# Antibody variants against a Vibrio phosphotransferase system IIA component

The binder covers a patch of strands and adjoining loops near the N-terminus of its target, a phosphotransferase system IIA component from Vibrio. This surface mixes hydrophobic, polar and charged side chains.

Target sequence: MVIQFKSGKIILTPHEVVVRLGDTNFATLQADADMITLMTNGANIMIANGSGSKWSIKLDDETQLQTIAQTLGCDVL

Starting antibody Fv: VH: QVQLVQSGAEVKKPGASVKVSCKASGYTYTKVWIHWVRQAPGQGLEWMGYIYLYKGDTKYNEKFKGKATMTSDTSASTAYMELSSLRSDDTAVYYCARPAPLDLVLEYWGQGTTVTVSS VL: DIVMTQSPSTLSASVGDRVTITCKASQSISKLLAWYQQKPGKAPKLLISDASRLQSGVPSRFSGSGSGTEFTLTISSLQPDDFATYFCQQYKDEPFTFGQGTKLEIK

The predicted pose of the binder on its target:
């Protein structure tokens, strides 16, 4: 599944989340799918909290967040 | 340079099975999905599914569940597709392909394997 | 399944012509569309990703545009090497379906 959002696109596979930023893919964020946590309640943030790298991105809305939660089965805070 | 080299052409009778291989050579990133695409004679392209080369996890186009079985050998950088209970309408060219790193767009393609099913 | 519909199915043109091939999706796929070129007996070759991003090594006479449900591939000045079949593919959601193809023939 791929989610287009204002900052780029999010590629969701069973094992991996890839975020490609901008229309030119000027930056790429990668994490194992089981390292993802979502923050709801107006924040709309996807957090990757791995041992080697940590990052977060803001999603456009709660619909994108809930789609990611449903697809990955990850924690929602 | 990435190359995908597929096994040679196969001629089979109805009811048989066939196993097509796809070996990645050159520079390879194994955390990638290998896709399988079929093309019946004179027809368009059909996406069959993909397999995660690193761990062997699969996702199938529902149309090909029960017909196709995808497996992998990560140490050999090789993906396999087995077609069971062959029928004449399984006659096609079968391609493997892999995306650009960290993407889904199919940048690298195997040469194709022709499978002919005739009585 | 997201259905991809190409038009025309066959296009006759001459060297030097400007040609346009269209692809319609049955639902919005944002810009998540690729274009491929296939010559007889050969594997498909990626031309364009994300609707408009030209792949390395592809001549600049090829361009792509569109978003949502309608997309176009344009060849600004047709060359002899461009006579082939062209396919679009969506990669928004599985199964990653192809259009039925457009055969570009010499007039």
């Amino acid at each position: 599944m791929v989610i287009q959002f204002k900052s780029g696109k999010i590629i969701l596979t069973p094992h991996e989340v890839v975020v490609r930023l901008g229309d030119t893919n000027f930056a790429t964020l990668q994490a194992d799918a089981d390292m993802i946590t979502l923050m709801t309640n107006g924040a709309n943030i996807m957090i990757a909290n791995g041992s080697g790298s940590k990052w977060s991105i803001k999603l456009d809305d709660e619909t994108q967040l809930q789609t990611i939660a449903q697809t990955l089965g990850c924690d929602v805070l | 340079q990435v190359q995908l080299v597929q096994s040679g052409a196969e001629v089979k009778k109805p009811g048989a099975s066939v196993k097509v291989s796809c070996k990645a050579s050159g520079y390879t990133y194994t955390k990638v999905w290998i896709h399988w695409v079929r093309q019946a004679p004179g027809q368009g392209l059909e996406w069959m599914g993909y397999i995660y080369l690193y761990k062997g996890d699969t996702k199938y186009n529902e149309k090909f569940k029960g017909k196709a079985t995808m497996t992998s050998d990560t140490s050999a950088s090789t993906a396999y597709m087995e077609l069971s209970s062959l029928r004449s309408d399984d006659t096609a060219v079968y391609y493997c392909a892999r995306p650009a790193p960290l993407d889904l767009v199919l940048e690298y393609w195997g040469q194709g394997t022709t499978v002919t099913v005739s009585s | 399944d997201i259905v991809m519909t190409q038009s025309p199915s066959t296009l006759s043109a001459s060297v030097g012509d400007r040609v346009t091939i269209t692809c319609k999706a049955s639902q919005s796929i944002s810009k998540l569309l690729a274009w491929y070129q296939q010559k007889p007996g050969k594997a498909p070759k990626l031309l364009i990703s994300d609707a408009s991003r030209l792949q390395s090594g592809v001549p600049s006479r090829f361009s792509g545009s569109g978003s949502g449900t309608e997309f176009t591939l344009t060849i600004s000045s047709l060359q002899p090497d461009d006579f082939a079949t062209y396919f679009c593919q969506q990669y928004k959601d599985e199964p990653f379906t192809f259009g039925q193809g457009t055969k570009l023939e010499i007039k």

Every structure and outcome here reflects a prediction model's view of the interface, not a laboratory measurement. Binder residues carry H: (heavy chain) or L: (light chain), target residues have no prefix, and numbering is sequential along each chain. Each round mutates the parent, the best design so far.

## Round 1

What does L:K31N do in CDR-L1?

Prediction: The mutation is tolerated, ranking about level with the parent, which stays. Lysine and asparagine both only graze Q4, suggesting that this charge matters little. A salt bridge appears between H:D103 and R20 without clear benefit.

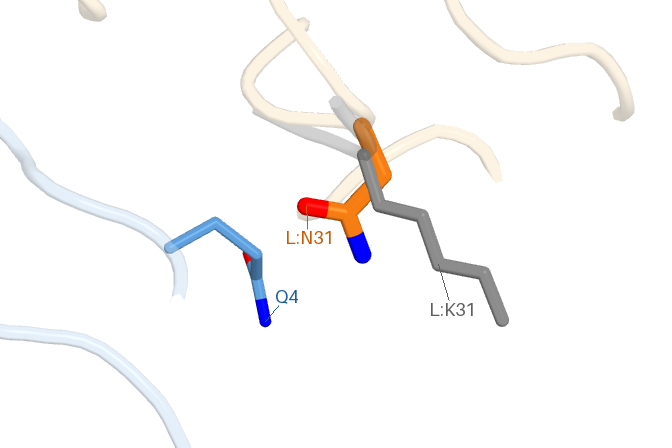
L:K31N near target Q4, with the old side chain gray, the new one orange and the target blue. Each close-up shows one of several predicted models, with close polar atoms joined by dashes; the text goes by what most predictions agree on, which may be fewer bonds.

## Round 2

How does H:D103R fare in CDR-H3?

Prediction: It is inferior by the score and is dropped. The aspartate forms a salt bridge with K9, whereas the arginine variant cannot be placed reliably. Reversing the charge probably turns attraction into repulsion.

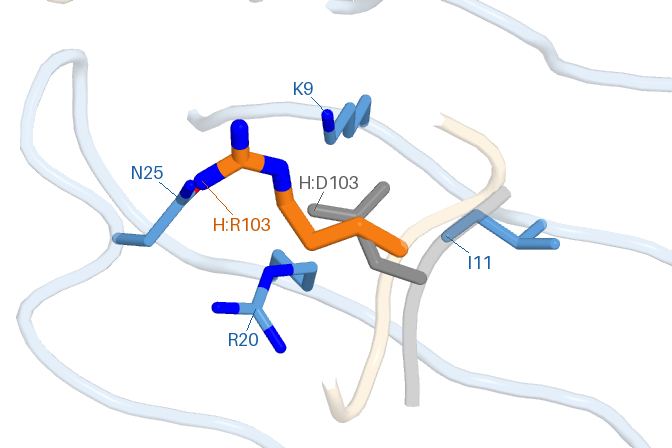
H:D103R laid onto the parent's pose, with target K9, I11, R20 and N25.

## Round 3

What follows from L:L32M in CDR-L1?

Prediction: The modelled interface holds steady, and the parent stays. Leucine rests against V2. Methionine keeps that contact and reaches K9, while L:K92 gains a hydrogen bond to the V2 backbone. One flexible hydrophobic side chain seems to serve about as well as the other.

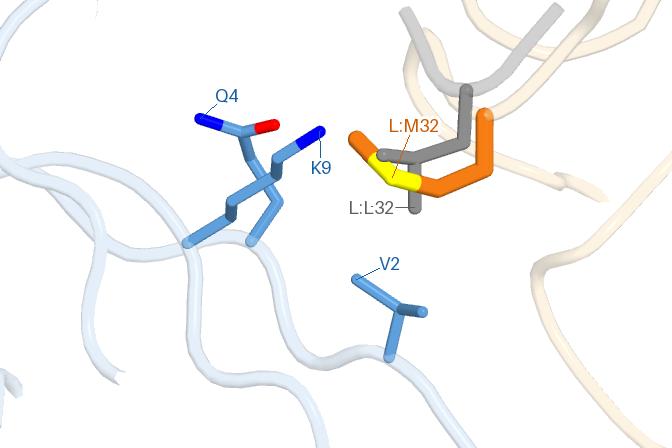
L:L32M beside target V2, Q4 and K9.

## Round 4

What is the effect of L:K92H in CDR-L3?

Prediction: The modelled interface deteriorates, so lysine remains. Its backbone hydrogen-bonds to the backbone of V2, but with histidine the binding geometry is uncertain. Histidine could in principle make the same bond, so that contact does not explain the loss.

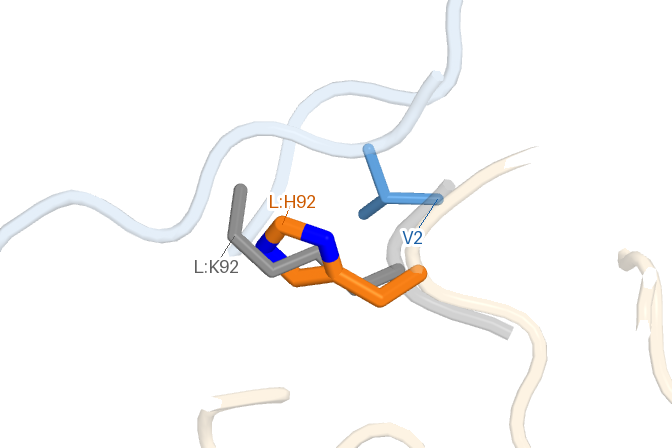
L:K92H next to target V2.

## Round 5

How does L:L32R in CDR-L1 compare with the parent?

Prediction: It is predicted to be damaging and is set aside. Leucine's contact with V2 gives way to an unresolved arrangement. A positive charge likely fits poorly between hydrophobic V2 and positive K9.

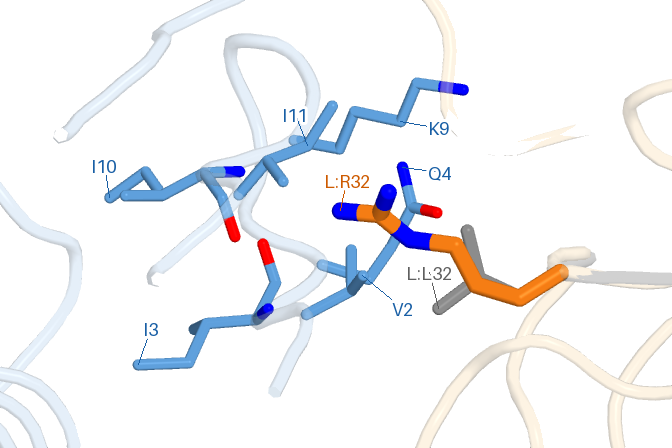
L:L32R overlaid on the parent's pose, with target residues including V2, Q4 and K9.

## Round 6

What happens with H:W33Q in CDR-H1?

Prediction: The modelled interface improves greatly, and this variant becomes the parent. Tryptophan lies against T13, P14 and H15, while glutamine only brushes T13. Elsewhere, H:Y29 gains hydrogen bonds to E16 and Q30, and H:K31 meets H15, although H:L102 loses its T28 contact and its backbone hydrogen bond to R20. Replacing the bulky ring with a slimmer polar group may let the loop settle more favorably.

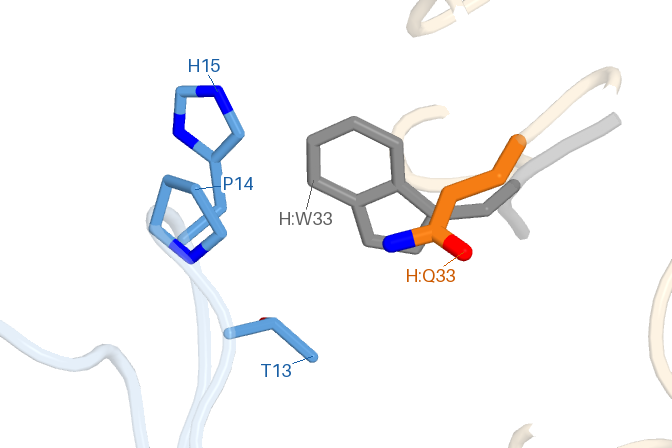
H:W33Q with target T13, P14 and H15.

## Round 7

Where does H:Y52Q in CDR-H2 rank?

Prediction: By the score it is inferior, so tyrosine stays. In the parent, tyrosine hydrogen-bonds to T13 and lies against P14 and H15. Glutamine scarcely reaches H15, and H:K31 loses its contact there too. H:L102 regains its R20 and T28 contacts, apparently too little to make up for the ring.

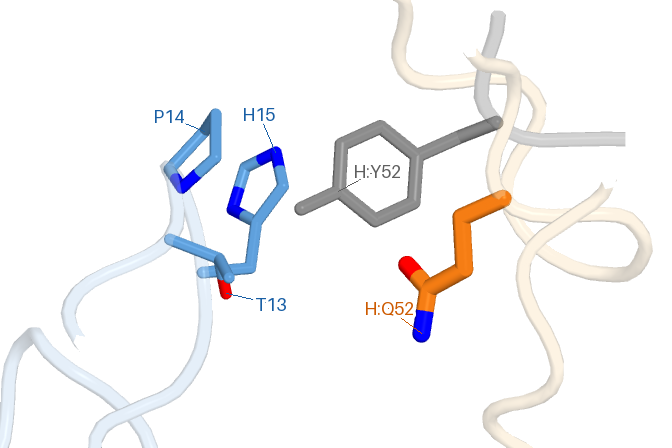
H:Y52Q facing target T13, P14 and H15.

## Round 8

What does H:L102D do in CDR-H3?

Prediction: The mutation is predicted to be damaging and is not kept. Aspartate retains leucine's V18 contact and adds T28, but puts a negative charge near E16. H:Y29 loses its hydrogen bonds to E16 and Q30, and L:R53 comes close to the likewise positive R20. Repulsion is a plausible cause.

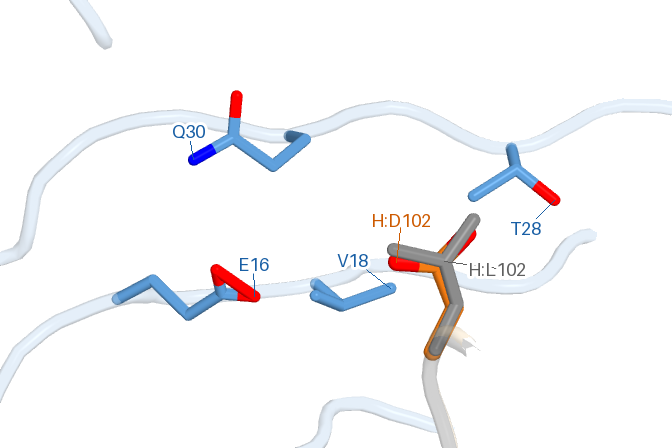
H:L102D among target E16, V18, T28 and Q30.

## Round 9

How does H:Y52R fare in CDR-H2?

Prediction: The modelled interface deteriorates sharply, leaving the parent in place. The variant has no dependable placement. Arginine probably cannot reproduce the fit of tyrosine's ring against P14 and H15.

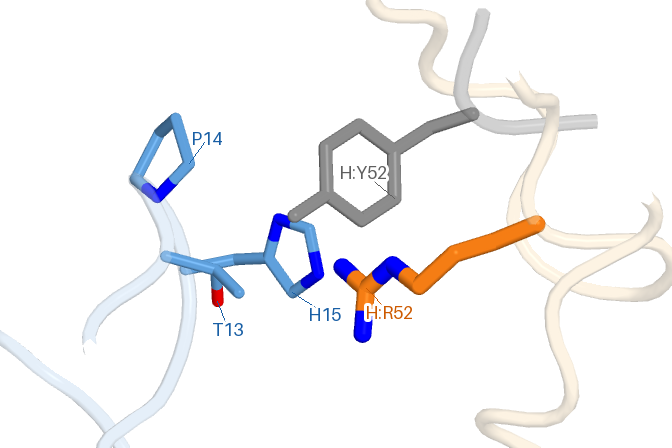
H:Y52R alongside target T13, P14 and H15.

## Round 10

What comes of H:D103W in CDR-H3?

Prediction: It is far inferior by the score and is discarded. In this parent, aspartate forms salt bridges with K9 and R20 and touches I11. With tryptophan, the model cannot settle on a pose. Together with round 2, this suggests a need for a small, negative side chain.

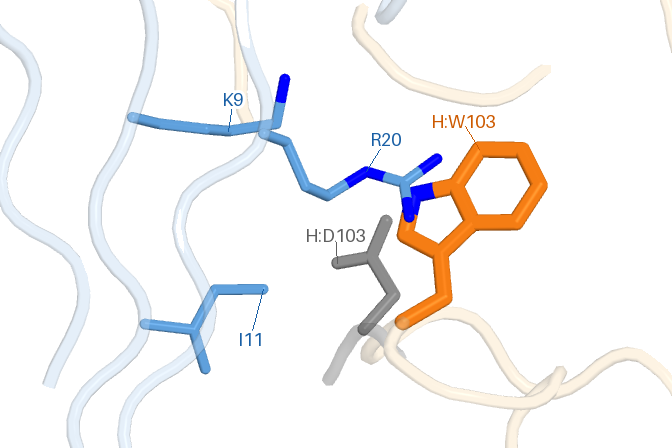
H:D103W near target K9, I11 and R20.

## Round 11

What is the effect of L:Y91R in CDR-L3?

Prediction: It is expected to be severely damaging, so tyrosine remains. Tyrosine only skims V2 and K9, yet arginine leaves the complex poorly defined. Such light contacts do not explain so large a loss, though arginine may repel K9 or disturb the antibody's loops.

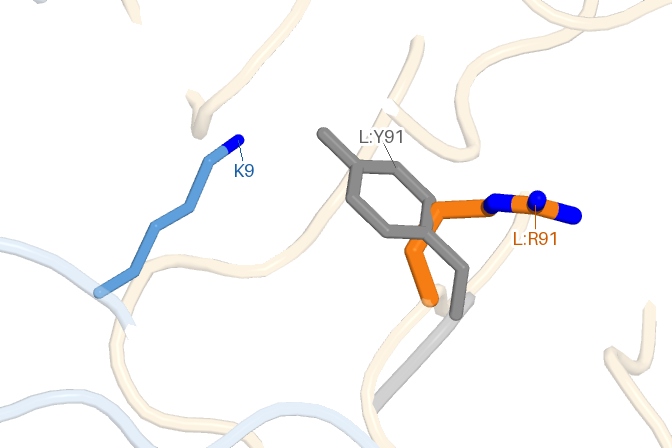
L:Y91R beside target K9.

## Round 12

How does H:Q33V in CDR-H1 compare with the parent?

Prediction: Valine is far inferior by the score, and glutamine stays. The faint T13 contact disappears, as does the hydrogen bond from H:Y29 to Q30, while H:L102 recovers its R20 and T28 contacts. These shifts hardly account for the size of the drop. The branched, nonpolar valine may alter the loop's shape.

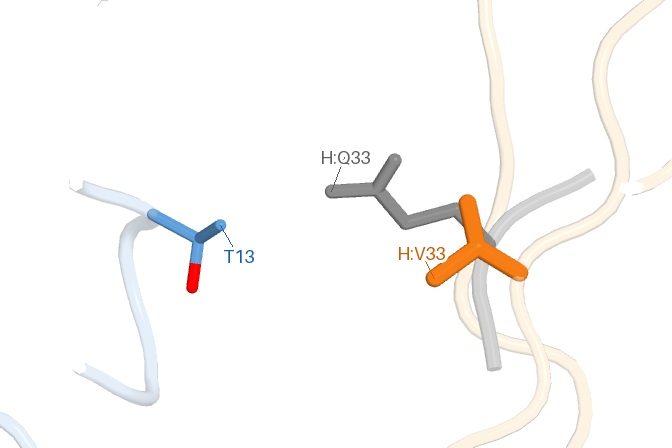
H:Q33V next to target T13.

## Round 13

What happens with H:Q33R in CDR-H1?

Prediction: The modelled interface deteriorates greatly, and the parent is retained. Glutamine sits lightly against T13, but the arginine variant cannot be positioned with confidence. A longer, charged side chain may be hard to accommodate here.

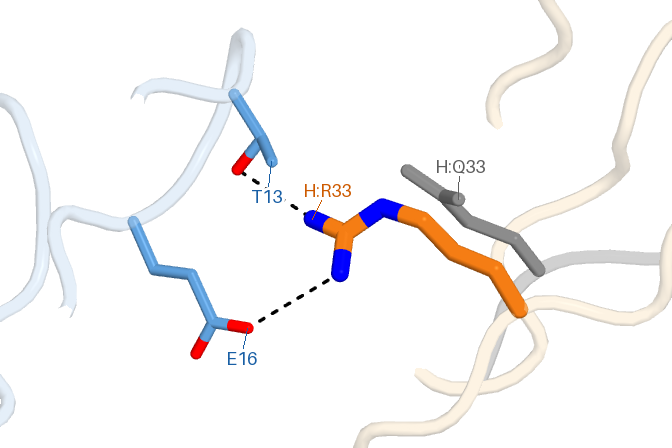
H:Q33R with target T13 and E16.

## Round 14

Where does H:L102Y in CDR-H3 rank?

Prediction: It is superior by the score and becomes the parent. Leucine touches only V18, whereas tyrosine spreads over V18, R20, T28 and Q30 and restores the backbone hydrogen bond to R20. The broad, uncharged ring seems to suit this strand surface, outweighing the loss of H:Y29's hydrogen bond to Q30.

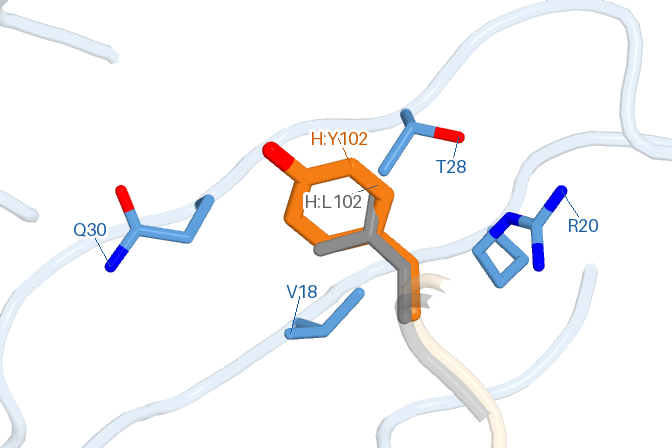
H:L102Y against target V18, R20, T28 and Q30.

## Round 15

What follows from L:L32F in CDR-L1?

Prediction: The mutation is predicted to be advantageous and is carried forward. Phenylalanine keeps leucine's V2 contact and adds I3, Q4 and K9. Since methionine is neutral in effect and arginine damaging, the gain probably comes from a wider, more rigid hydrophobic surface.

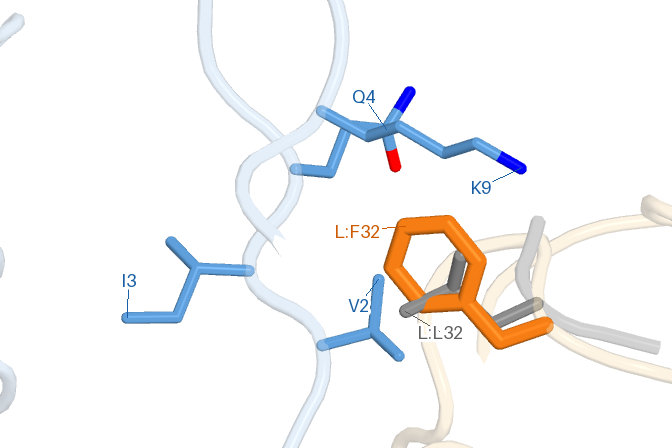
L:L32F among target V2, I3, Q4 and K9.

## Which design ranks highest?

The best design combines H:W33Q/H:L102Y/L:L32F. It is far superior to the start by the score, and its interface is modelled with confidence.

Final sequence: VH: QVQLVQSGAEVKKPGASVKVSCKASGYTYTKVQIHWVRQAPGQGLEWMGYIYLYKGDTKYNEKFKGKATMTSDTSASTAYMELSSLRSDDTAVYYCARPAPYDLVLEYWGQGTTVTVSS VL: DIVMTQSPSTLSASVGDRVTITCKASQSISKFLAWYQQKPGKAPKLLISDASRLQSGVPSRFSGSGSGTEFTLTISSLQPDDFATYFCQQYKDEPFTFGQGTKLEIK

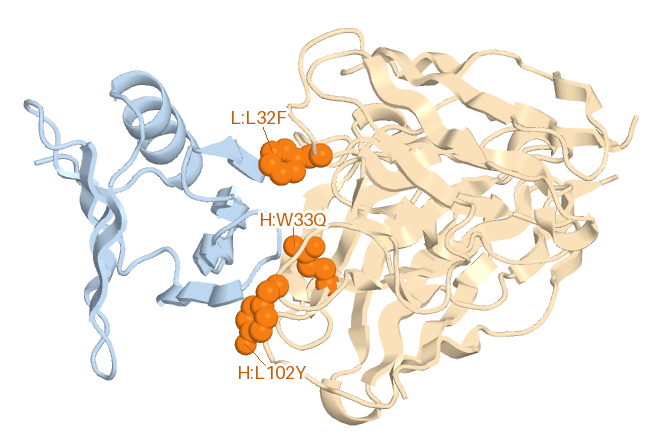
The whole final complex, with the target pale blue, the binder pale orange and the side chains changed by H:W33Q/H:L102Y/L:L32F as orange spheres.

## What does this target want from a binder?

The predictions favor aromatic side chains at three sites: L:F32 over V2, I3, Q4 and K9, H:Y102 over V18, R20 and T28, and H:Y52 against P14 and H15. They also favor aspartate at H:103, which joins L:D50 in pairing with K9. Hydrogen bonds from H:Y29 to E16, H:D57 to H15 and L:K92 to the V2 backbone add polar anchors.

At H:33, glutamine is preferred to tryptophan, valine or arginine, perhaps because it lets its neighbors engage the target. Light contact does not make a position free to change, as L:Y91 also shows.

The predictions argue against arginine at H:33, H:52, H:103, L:32 and L:91, and against histidine at L:92. They also disfavor an acid at H:102 near E16, and the loss of either the H:Y52 ring or the H:D103 charge.